# Designing a minibinder for an ataxin-3 Josephin domain

The target is the Josephin domain of an ataxin-3 homolog from *Caenorhabditis briggsae*. The site spans helices and adjoining loops, where acidic and hydrophobic side chains lie close together.

Target sequence: ISSIFFERQQAALCAQHALNMLLQDSLFTYENLRDLARQMDQMEHDILGNNANAVGRSENMNDSGFFSIQVIEKALETFDLKLINMENPAMAEFKANPLTARAYVLNLREHWFVLRKFGNQWFELNSVKNGPKLLTDTYVKEYLHQFAAENYSIFVVQGILPNSEADDFITL

Starting minibinder, 89 residues: SEAERLKAQYARILSNFNRFMQTTAERFEAGDLAPRFQADYEGMMAALDDATTEEDIEAVKRASYPVMMEMLRIGARAEERRRERERNQ

A model of the two together, with the target as the first chain:
Amino acid sequence: ISSIFFERQQAALCAQHALNMLLQDSLFTYENLRDLARQMDQMEHDILGNNANAVGRSENMNDSGFFSIQVIEKALETFDLKLINMENPAMAEFKANPLTARAYVLNLREHWFVLRKFGNQWFELNSVKNGPKLLTDTYVKEYLHQFAAENYSIFVVQGILPNSEADDFITL
Amino acid sequence: SEAERLKAQYARILSNFNRFMQTTAERFEAGDLAPRFQADYEGMMAALDDATTEEDIEAVKRASYPVMMEMLRIGARAEERRRERERNQ
Repeated sequence: ISSIFFERQQAALCAQHALNMLLQDSLFTYENLRDLARQMDQMEHDILGNNANAVGRSENMNDSGFFSIQVIEKALETFDLKLINMENPAMAEFKANPLTARAYVLNLREHWFVLRKFGNQWFELNSVKNGPKLLTDTYVKEYLHQFAAENYSIFVVQGILPNSEADDFITL
Repeated sequence: SEAERLKAQYARILSNFNRFMQTTAERFEAGDLAPRFQADYEGMMAALDDATTEEDIEAVKRASYPVMMEMLRIGARAEERRRERERNQ
């Protein structure tokens, strides 16, 4: 457990912490996610041309520091990692057998957090909590069911996650 | 070919990542971050340019991930140092 990278923070700035805990390193900051969101906003503006935007707000971030799924997906795209909604038919095997995934990213309102498998054990990595929380296999299944019932968005992480010290330590 | 398509796709990812890191570097007046990130990017692009098969491209991706993670770590440390200086002033 002590080898698991963990960041604690205030809820409104949780996207960077979720990404860093998923990737197990201090890689992203509020500032560089903001830069990424602005870069994505500029690319969207260039595609749409110079017509006035009807909405006037960024779809990639808000004034409270929340970052959209698209920003998180763009950050993970660099590492060939994808987030696919668990309700997508392509994810049916994970809906049936949730423990076969390596990680999940979860969102409710403006809060992002992670469930990640290290070796053969599951942990909740949630920046508003005091540390990694070990979850039993049964509890992971119940937790995901409860989150779906509570209208969370649940994303299956697809791709090869970078190895971490925790993967090596916990497996032993 | 599929390899040509994947190569072009990954080149775009690396280019967008470099532009992103250059924006990060501009926030810090530590004068060597921008050329350092540009050199890292050029190294990854050179390796990608040499790739000819889908397997080669996958190998380039795997080799590039540690480089990009280190670039991100450097940027994150620079942001933390800037915040510390601002707190102490």

All structures and binding outcomes here come from computational prediction, with none measured. Each variant adds mutations to the current lead, the best binder so far.

## Variant 1

Which is predicted to bind more tightly, the starting design or a variant with glutamine in place of Ile13, tryptophan in place of Arg19 and isoleucine in place of Tyr65?

The variant, which becomes the current lead. On binder helix 1, Arg19 only grazes target Gln39, whereas tryptophan lies against Gln39, Gln42 and Met43. Binder Gln13 still meets target Glu77. On helix 3, Ile65 keeps tyrosine's packing against target Phe79 but loses its hydrogen bond to that residue's backbone. Tryptophan's broad ring may help, though no mutation is tested alone.

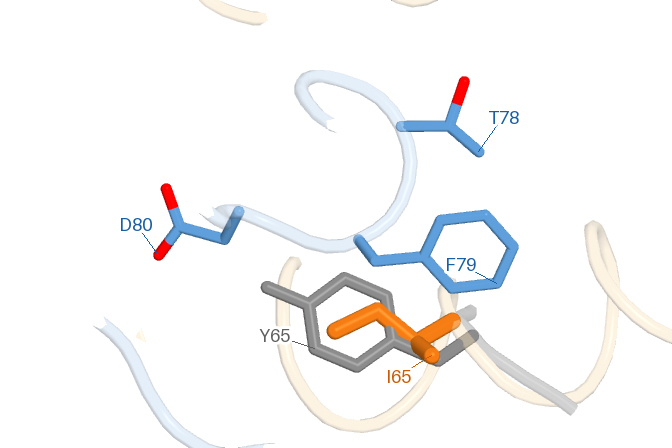
Isoleucine (orange) in place of Tyr65 (gray), with target Thr78, Phe79 and Asp80 (blue). Each close-up shows one of several predicted models, with close polar atoms joined by dashes; the text follows the consensus of the predictions, so the two can differ.

## Variant 2

Which way does predicted affinity move with glutamine in place of Asn16, asparagine in place of Phe20 and valine in place of Glu79?

Downward, so the lead stands. Binder Phe20 covers target Asn32, Asp35 and Leu36, while asparagine offers only a hydrogen bond to the Asn32 backbone. Binder Gln16 trades a backbone hydrogen bond with target Gln39 for packing there and a bond to Lys74. Binder Val79 keeps target Thr29 but leaves Glu31. Lost hydrophobic cover is a plausible cause.

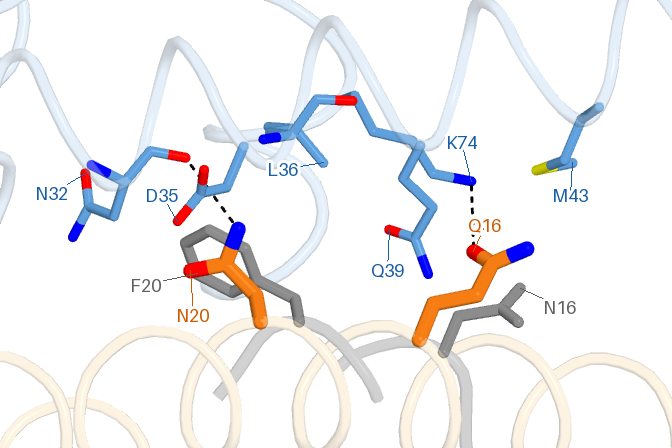
Asparagine in place of Phe20 and glutamine in place of Asn16, with target Asn32, Leu36, Gln39 and Lys74.

## Variant 3

How does a variant with serine in place of Asn16, tyrosine in place of Leu72 and methionine in place of Arg73 stack up on predicted binding?

Far behind the current lead. Methionine cannot keep binder Arg73's salt bridge to target Asp25, and binder positions 16 and 19 both lose hold of target Gln39. Tyrosine still meets target Leu27, Phe28 and Phe79, but its bulk and hydroxyl may suit that hydrophobic patch poorly.

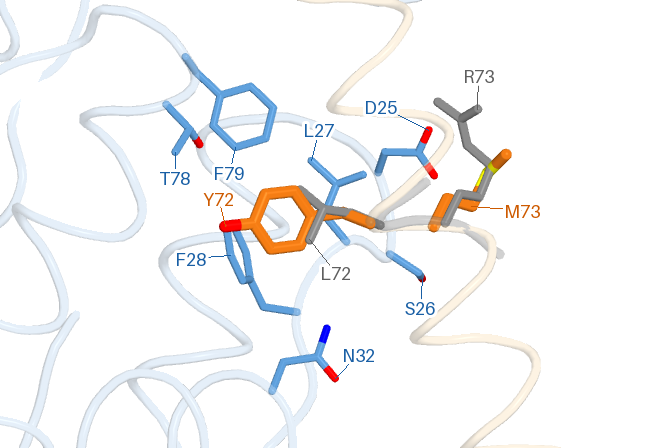
Tyrosine in place of Leu72 and methionine in place of Arg73, with target Asp25, Leu27, Phe28 and Phe79.

## Variant 4

Compare the current lead with a variant carrying serine in place of Thr23 and arginine in place of Lys61: which is expected to bind more tightly?

The lead. Arginine preserves the salt bridge to target Asp80, but serine, lacking threonine's methyl group, scarcely reaches target Asp35. Binder Arg82 also loses its bridge to target Glu31. The thinner packing may contribute.

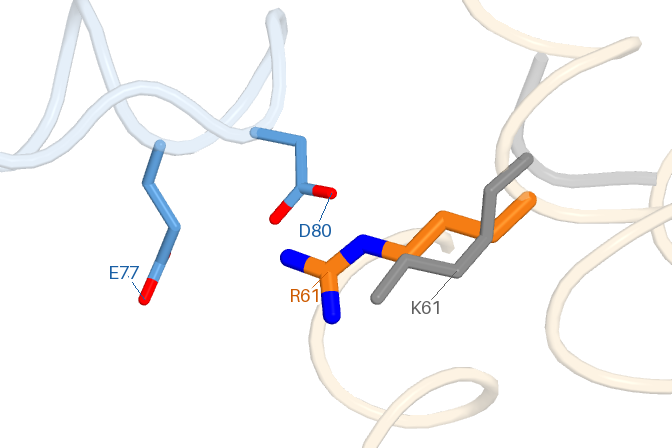
Arginine in place of Lys61, with target Glu77 and Asp80.

## Variant 5

Where does computed affinity go with arginine in place of both Gln13 and Met69?

Downward, and neither is kept. Binder Arg13 forms a salt bridge with target Asp80, while binder Lys61 loses its own. On helix 3, Arg69 gives up target Pro162 but pairs with Asp25 and bonds to the Leu23 backbone. These reasonable-looking contacts do not explain the decline.

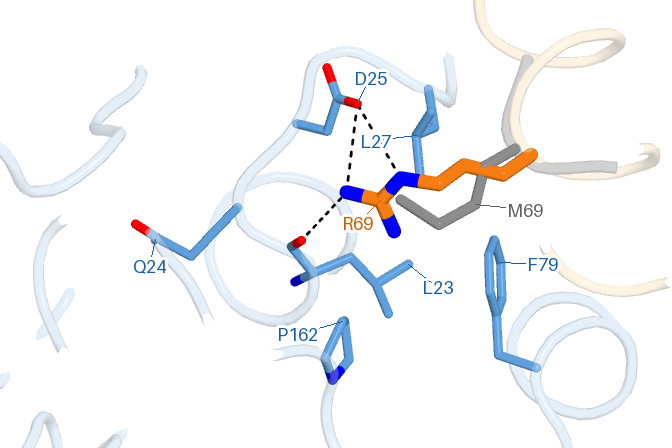
Arginine in place of Met69, with target Leu23, Asp25 and Pro162.

## Variant 6

How does modelled binding compare with the current lead's given leucine in place of Phe20 and glycine in place of Asp50?

It comes out ahead, and both mutations carry forward. Leucine keeps hydrophobic contact with target Asn32 and Leu36 while leaving Asp35. Binder Trp19 shifts from target Gln42 and Met43 to Asp35, and binder Thr24 gains a hydrogen bond to target Asn32. The smaller side chain may let helix 1 settle better, although position 50, off the interface on helix 2, could also matter.

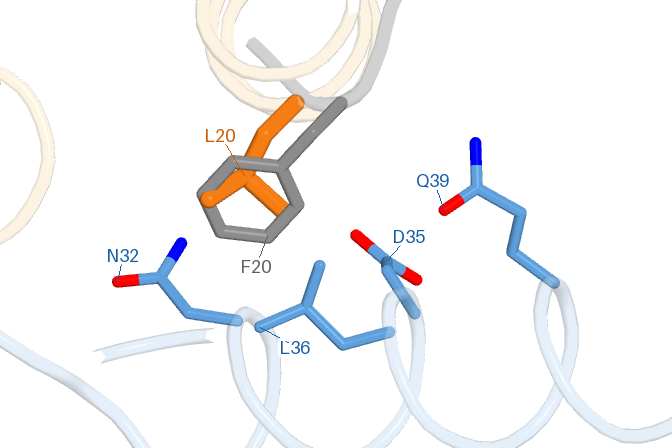
Leucine in place of Phe20, with target Asn32, Asp35, Leu36 and Gln39.

## Variant 7

Which has the tighter predicted binding, the current lead or a variant with arginine in place of Met69, aspartate in place of Glu79 and arginine in place of Asn88?

Neither; they look equivalent, so the lead stays. Binder Arg69 again pairs with target Asp25. The shorter Asp79 loses its packing on target Thr29 and Glu31 yet remains near Glu31's negative charge, and binder Arg88 makes no lasting contact. A gain and a loss may cancel.

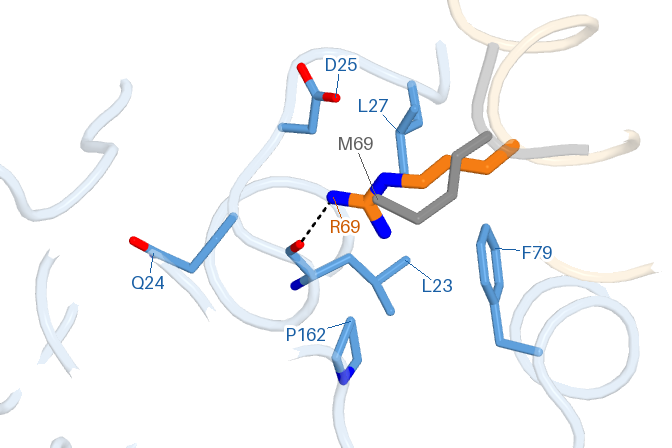
Arginine in place of Met69, with target Asp25, Leu27 and Phe79.

## Variant 8

Which way does expected affinity move with tyrosine in place of both Thr23 and Ala76?

Downward, leaving the lead unchanged. Binder Tyr76 rests on target Ser26, Leu27 and Thr29, which alanine only brushes, and bonds to Glu7. However, binder Tyr23 hardly meets target Asp35, and neighbouring Trp19 and Thr24 lose contacts. The added bulk may unsettle helix 1.

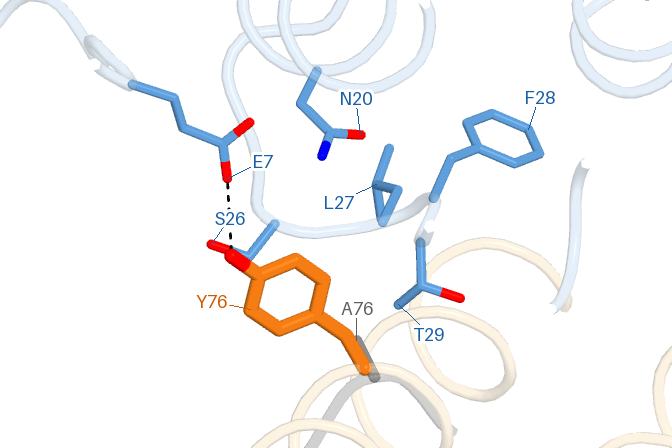
Tyrosine in place of Ala76, with target Glu7, Ser26, Leu27 and Thr29.

## Variant 9

How does a variant with arginine in place of Ala76 and glutamine in place of Glu79 stack up on computed binding?

Behind the current lead. Binder Arg76 forms a salt bridge with target Glu7 and hydrogen bonds with Ser26 and the Phe28 backbone. Binder Gln79 bonds to target Thr29 and Glu31, while binder Arg82 loses its bridge to Glu31. The new polar contacts may not repay the cost of shedding water.

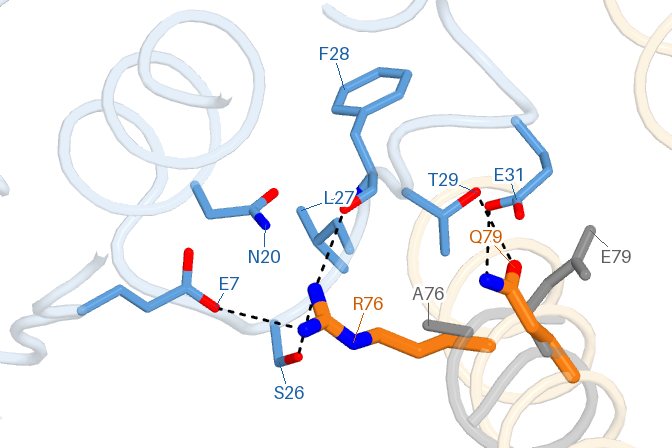
Arginine in place of Ala76 and glutamine in place of Glu79, with target Glu7, Ser26, Thr29 and Glu31.

## Variant 10

Compare the current lead with a variant carrying asparagine in place of Phe28 and arginine in place of Met69: which is predicted to bind more tightly?

The variant, which takes over as lead. Arginine's hydrocarbon stem preserves packing against target Leu27 and Phe79 while its charged tip pairs with Asp25. Binder position 28 has no stable target contact before or after. Since Arg69 also appears in variants 5 and 7 without a gain, the credit belongs to the pair.

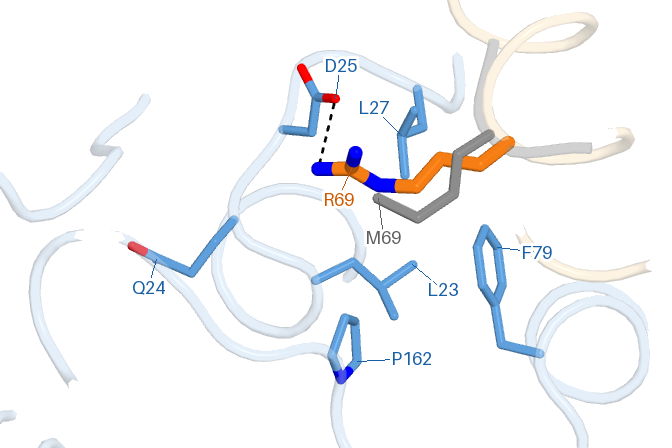
Arginine in place of Met69, with target Asp25, Leu27, Phe79 and Pro162.

## Variant 11

Where does modelled affinity go with arginine in place of Glu79 and asparagine in place of Arg82?

Nowhere; it stays put, as does the lead. Binder Arg79 turns a like-charge encounter with target Glu31 into a salt bridge, but binder positions 82 and 83 lose theirs. The charge pairing seems simply to relocate.

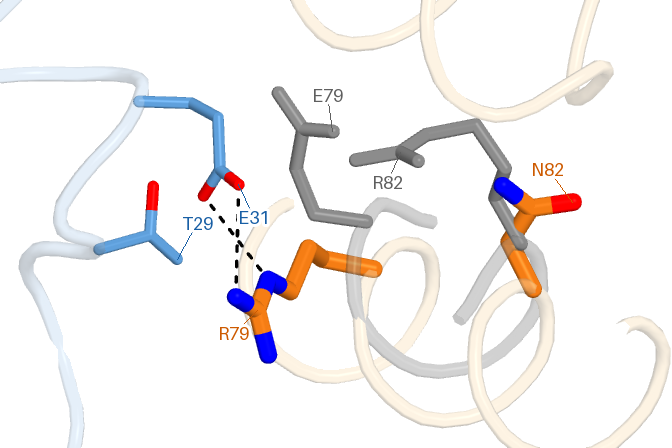
Arginine in place of Glu79 and asparagine in place of Arg82, with target Thr29 and Glu31.

## Variant 12

How does predicted binding fare with lysine in place of Gln13, tyrosine in place of Thr23 and aspartate in place of Glu58?

It falls far behind the current lead's. Lysine, like glutamine, only skims target Glu77, and the shorter Asp58 withdraws from target Asp80. Binder Tyr23 packs against target Asp35, but binder Trp19 loses that contact, and binder Leu20 and Thr24 both leave target Asn32. Crowding on helix 1 may contribute, though the size of the drop is unexplained.

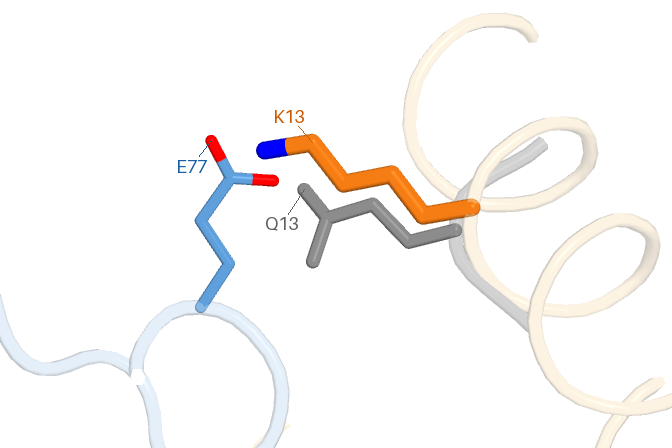
Lysine in place of Gln13, with target Glu77.

## Variant 13

Which is expected to bind more tightly, the current lead or a variant with asparagine in place of Arg27 and histidine in place of Arg82?

The lead, slightly. Binder position 27 loses its salt bridge to target Asp35, and position 82 its bridge to target Glu31. The cost may be small because exposed salt bridges are often weak, and removing Arg27 also relieves repulsion from target Arg34.

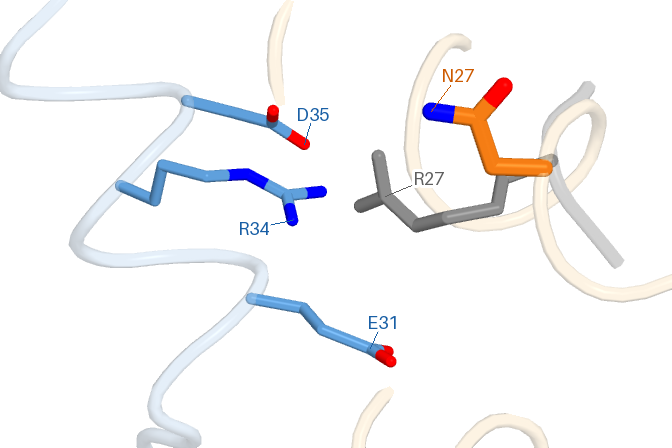
Asparagine in place of Arg27, with target Glu31, Arg34 and Asp35.

## Variant 14

Which way does computed affinity move with arginine in place of Ile65 and glutamine in place of Met71?

It holds steady, and neither is adopted. Binder Arg65 still lies against target Phe79 and pairs with Asp80, but binder Lys61 loses that pairing, suggesting an even exchange. Binder position 71 remains off the interface.

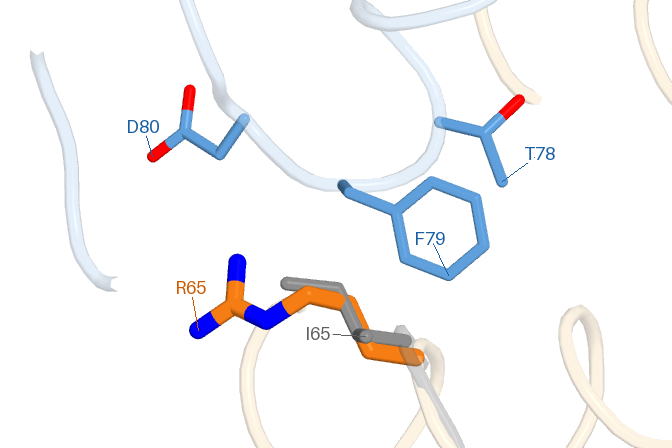
Arginine in place of Ile65, with target Thr78, Phe79 and Asp80.

## Variant 15

How does a variant with glutamine in place of Leu6, aspartate in place of Ala30 and threonine in place of Glu79 stack up on modelled binding?

Roughly level, so the lead remains. Binder positions 6 and 30 make no lasting target contact. Threonine keeps the packing against target Thr29 without a negative charge beside Glu31, while binder Lys61 loses its bridge to target Asp80. Any relief of repulsion appears small or offset.

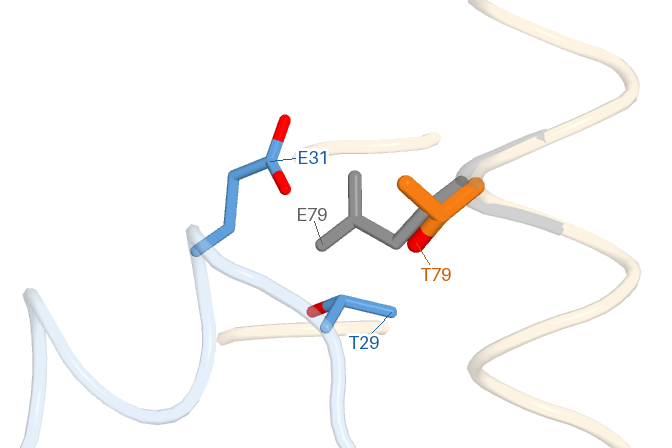
Threonine in place of Glu79, with target Thr29 and Glu31.

## Variant 16

Compare the current lead with a variant carrying tyrosine in place of Phe17 and lysine in place of Trp19: which is predicted to bind more tightly?

Neither, and the lead is retained. Tyrosine's ring sits on target Thr78 as phenylalanine's does. Lysine gives up most of tryptophan's contact with target Asp35 and Gln39, but binder Leu20 and Asn16 pick up those residues, perhaps compensating.

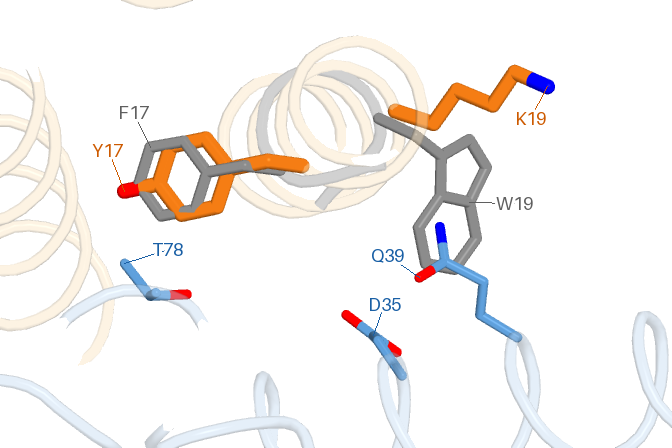
Lysine in place of Trp19 and tyrosine in place of Phe17, with target Asp35, Gln39 and Thr78.

## Variant 17

Where does expected affinity go with tyrosine in place of Phe17 and proline in place of Glu58?

Sharply downward, so the lead stands. The binder can no longer be placed reliably on the target. Because Tyr17 is tolerated in variant 16, suspicion falls on proline, which lacks a backbone amide hydrogen and may distort binder helix 3.

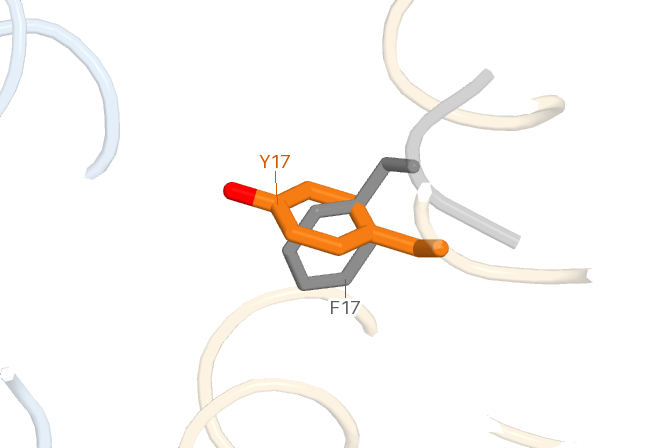
Tyrosine in place of Phe17, with the old binder laid onto the new pose and no target residue near enough to draw.

## Variant 18

How does computed binding compare with the current lead's given arginine in place of both Gln9 and Gln13?

About level, and neither carries forward. Binder Arg9 finds no steady partner, while Arg13 forms a salt bridge with target Asp80. That acid already pairs with binder Lys61, so another positive charge may add little.

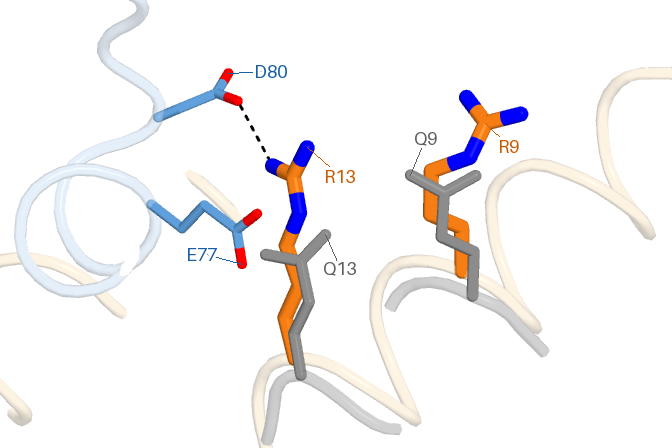
Arginine in place of both Gln13 and Gln9, with target Glu77 and Asp80.

## Variant 19

Which has the tighter modelled binding, the current lead or a variant with valine in place of Leu20 and methionine in place of Ile65?

They look equivalent, so the lead stays. Valine keeps target Asn32 but falls short of Leu36, while methionine lies across target Phe79 and Asp80. Both swaps preserve hydrophobic character, which may explain the tolerance.

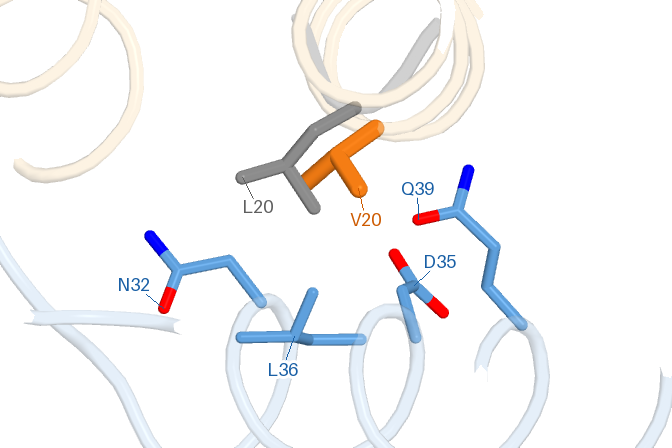
Valine in place of Leu20, with target Asn32, Asp35, Leu36 and Gln39.

## What the target wants

The best design is variant 10, which includes the mutations of variants 1 and 6 and is predicted to bind far better than the start.

Final sequence: SEAERLKAQYARQLSNFNWLMQTTAERNEAGDLAPRFQADYEGMMAALDGATTEEDIEAVKRASIPVMREMLRIGARAEERRRERERNQ

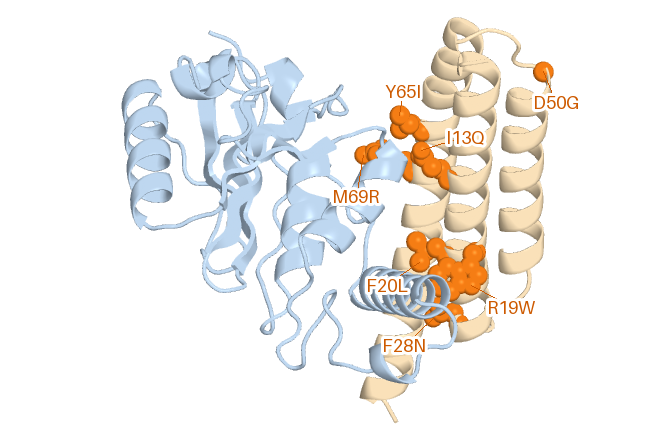
The final complex, with the target pale blue, the binder pale orange and side chains that differ from the start as orange spheres.

The predictions favor a hydrophobic centre built from binder helices 1 and 3. Binder Phe17 and Met68 cover target Thr78, binder Ile65 meets target Phe79, and binder Leu72 sits against target Leu27, Phe28 and Phe79. At binder position 20, a compact hydrophobic side chain such as leucine or valine suits the surface around target Asn32. Binder Trp19 and Thr24 add packing and hydrogen bonding, though positions 19 and 65 accept other chemistry.

Around that centre, the favored design sets positive side chains against target acids: Arg69 and Arg73 against Asp25, Arg27 against Asp35, Arg82 and Arg83 against Glu31, and Lys61 against Asp80. Moving or adding charges near the last two acids brings no predicted gain.

In the binder, the predictions discourage asparagine at 20, bulky residues at 76, replacing Leu72 and Arg73 together, and the tested changes to Asn16, Thr23 and Glu58, notably proline in helix 3. Each warning rests on combined mutations, so individual blame remains an inference.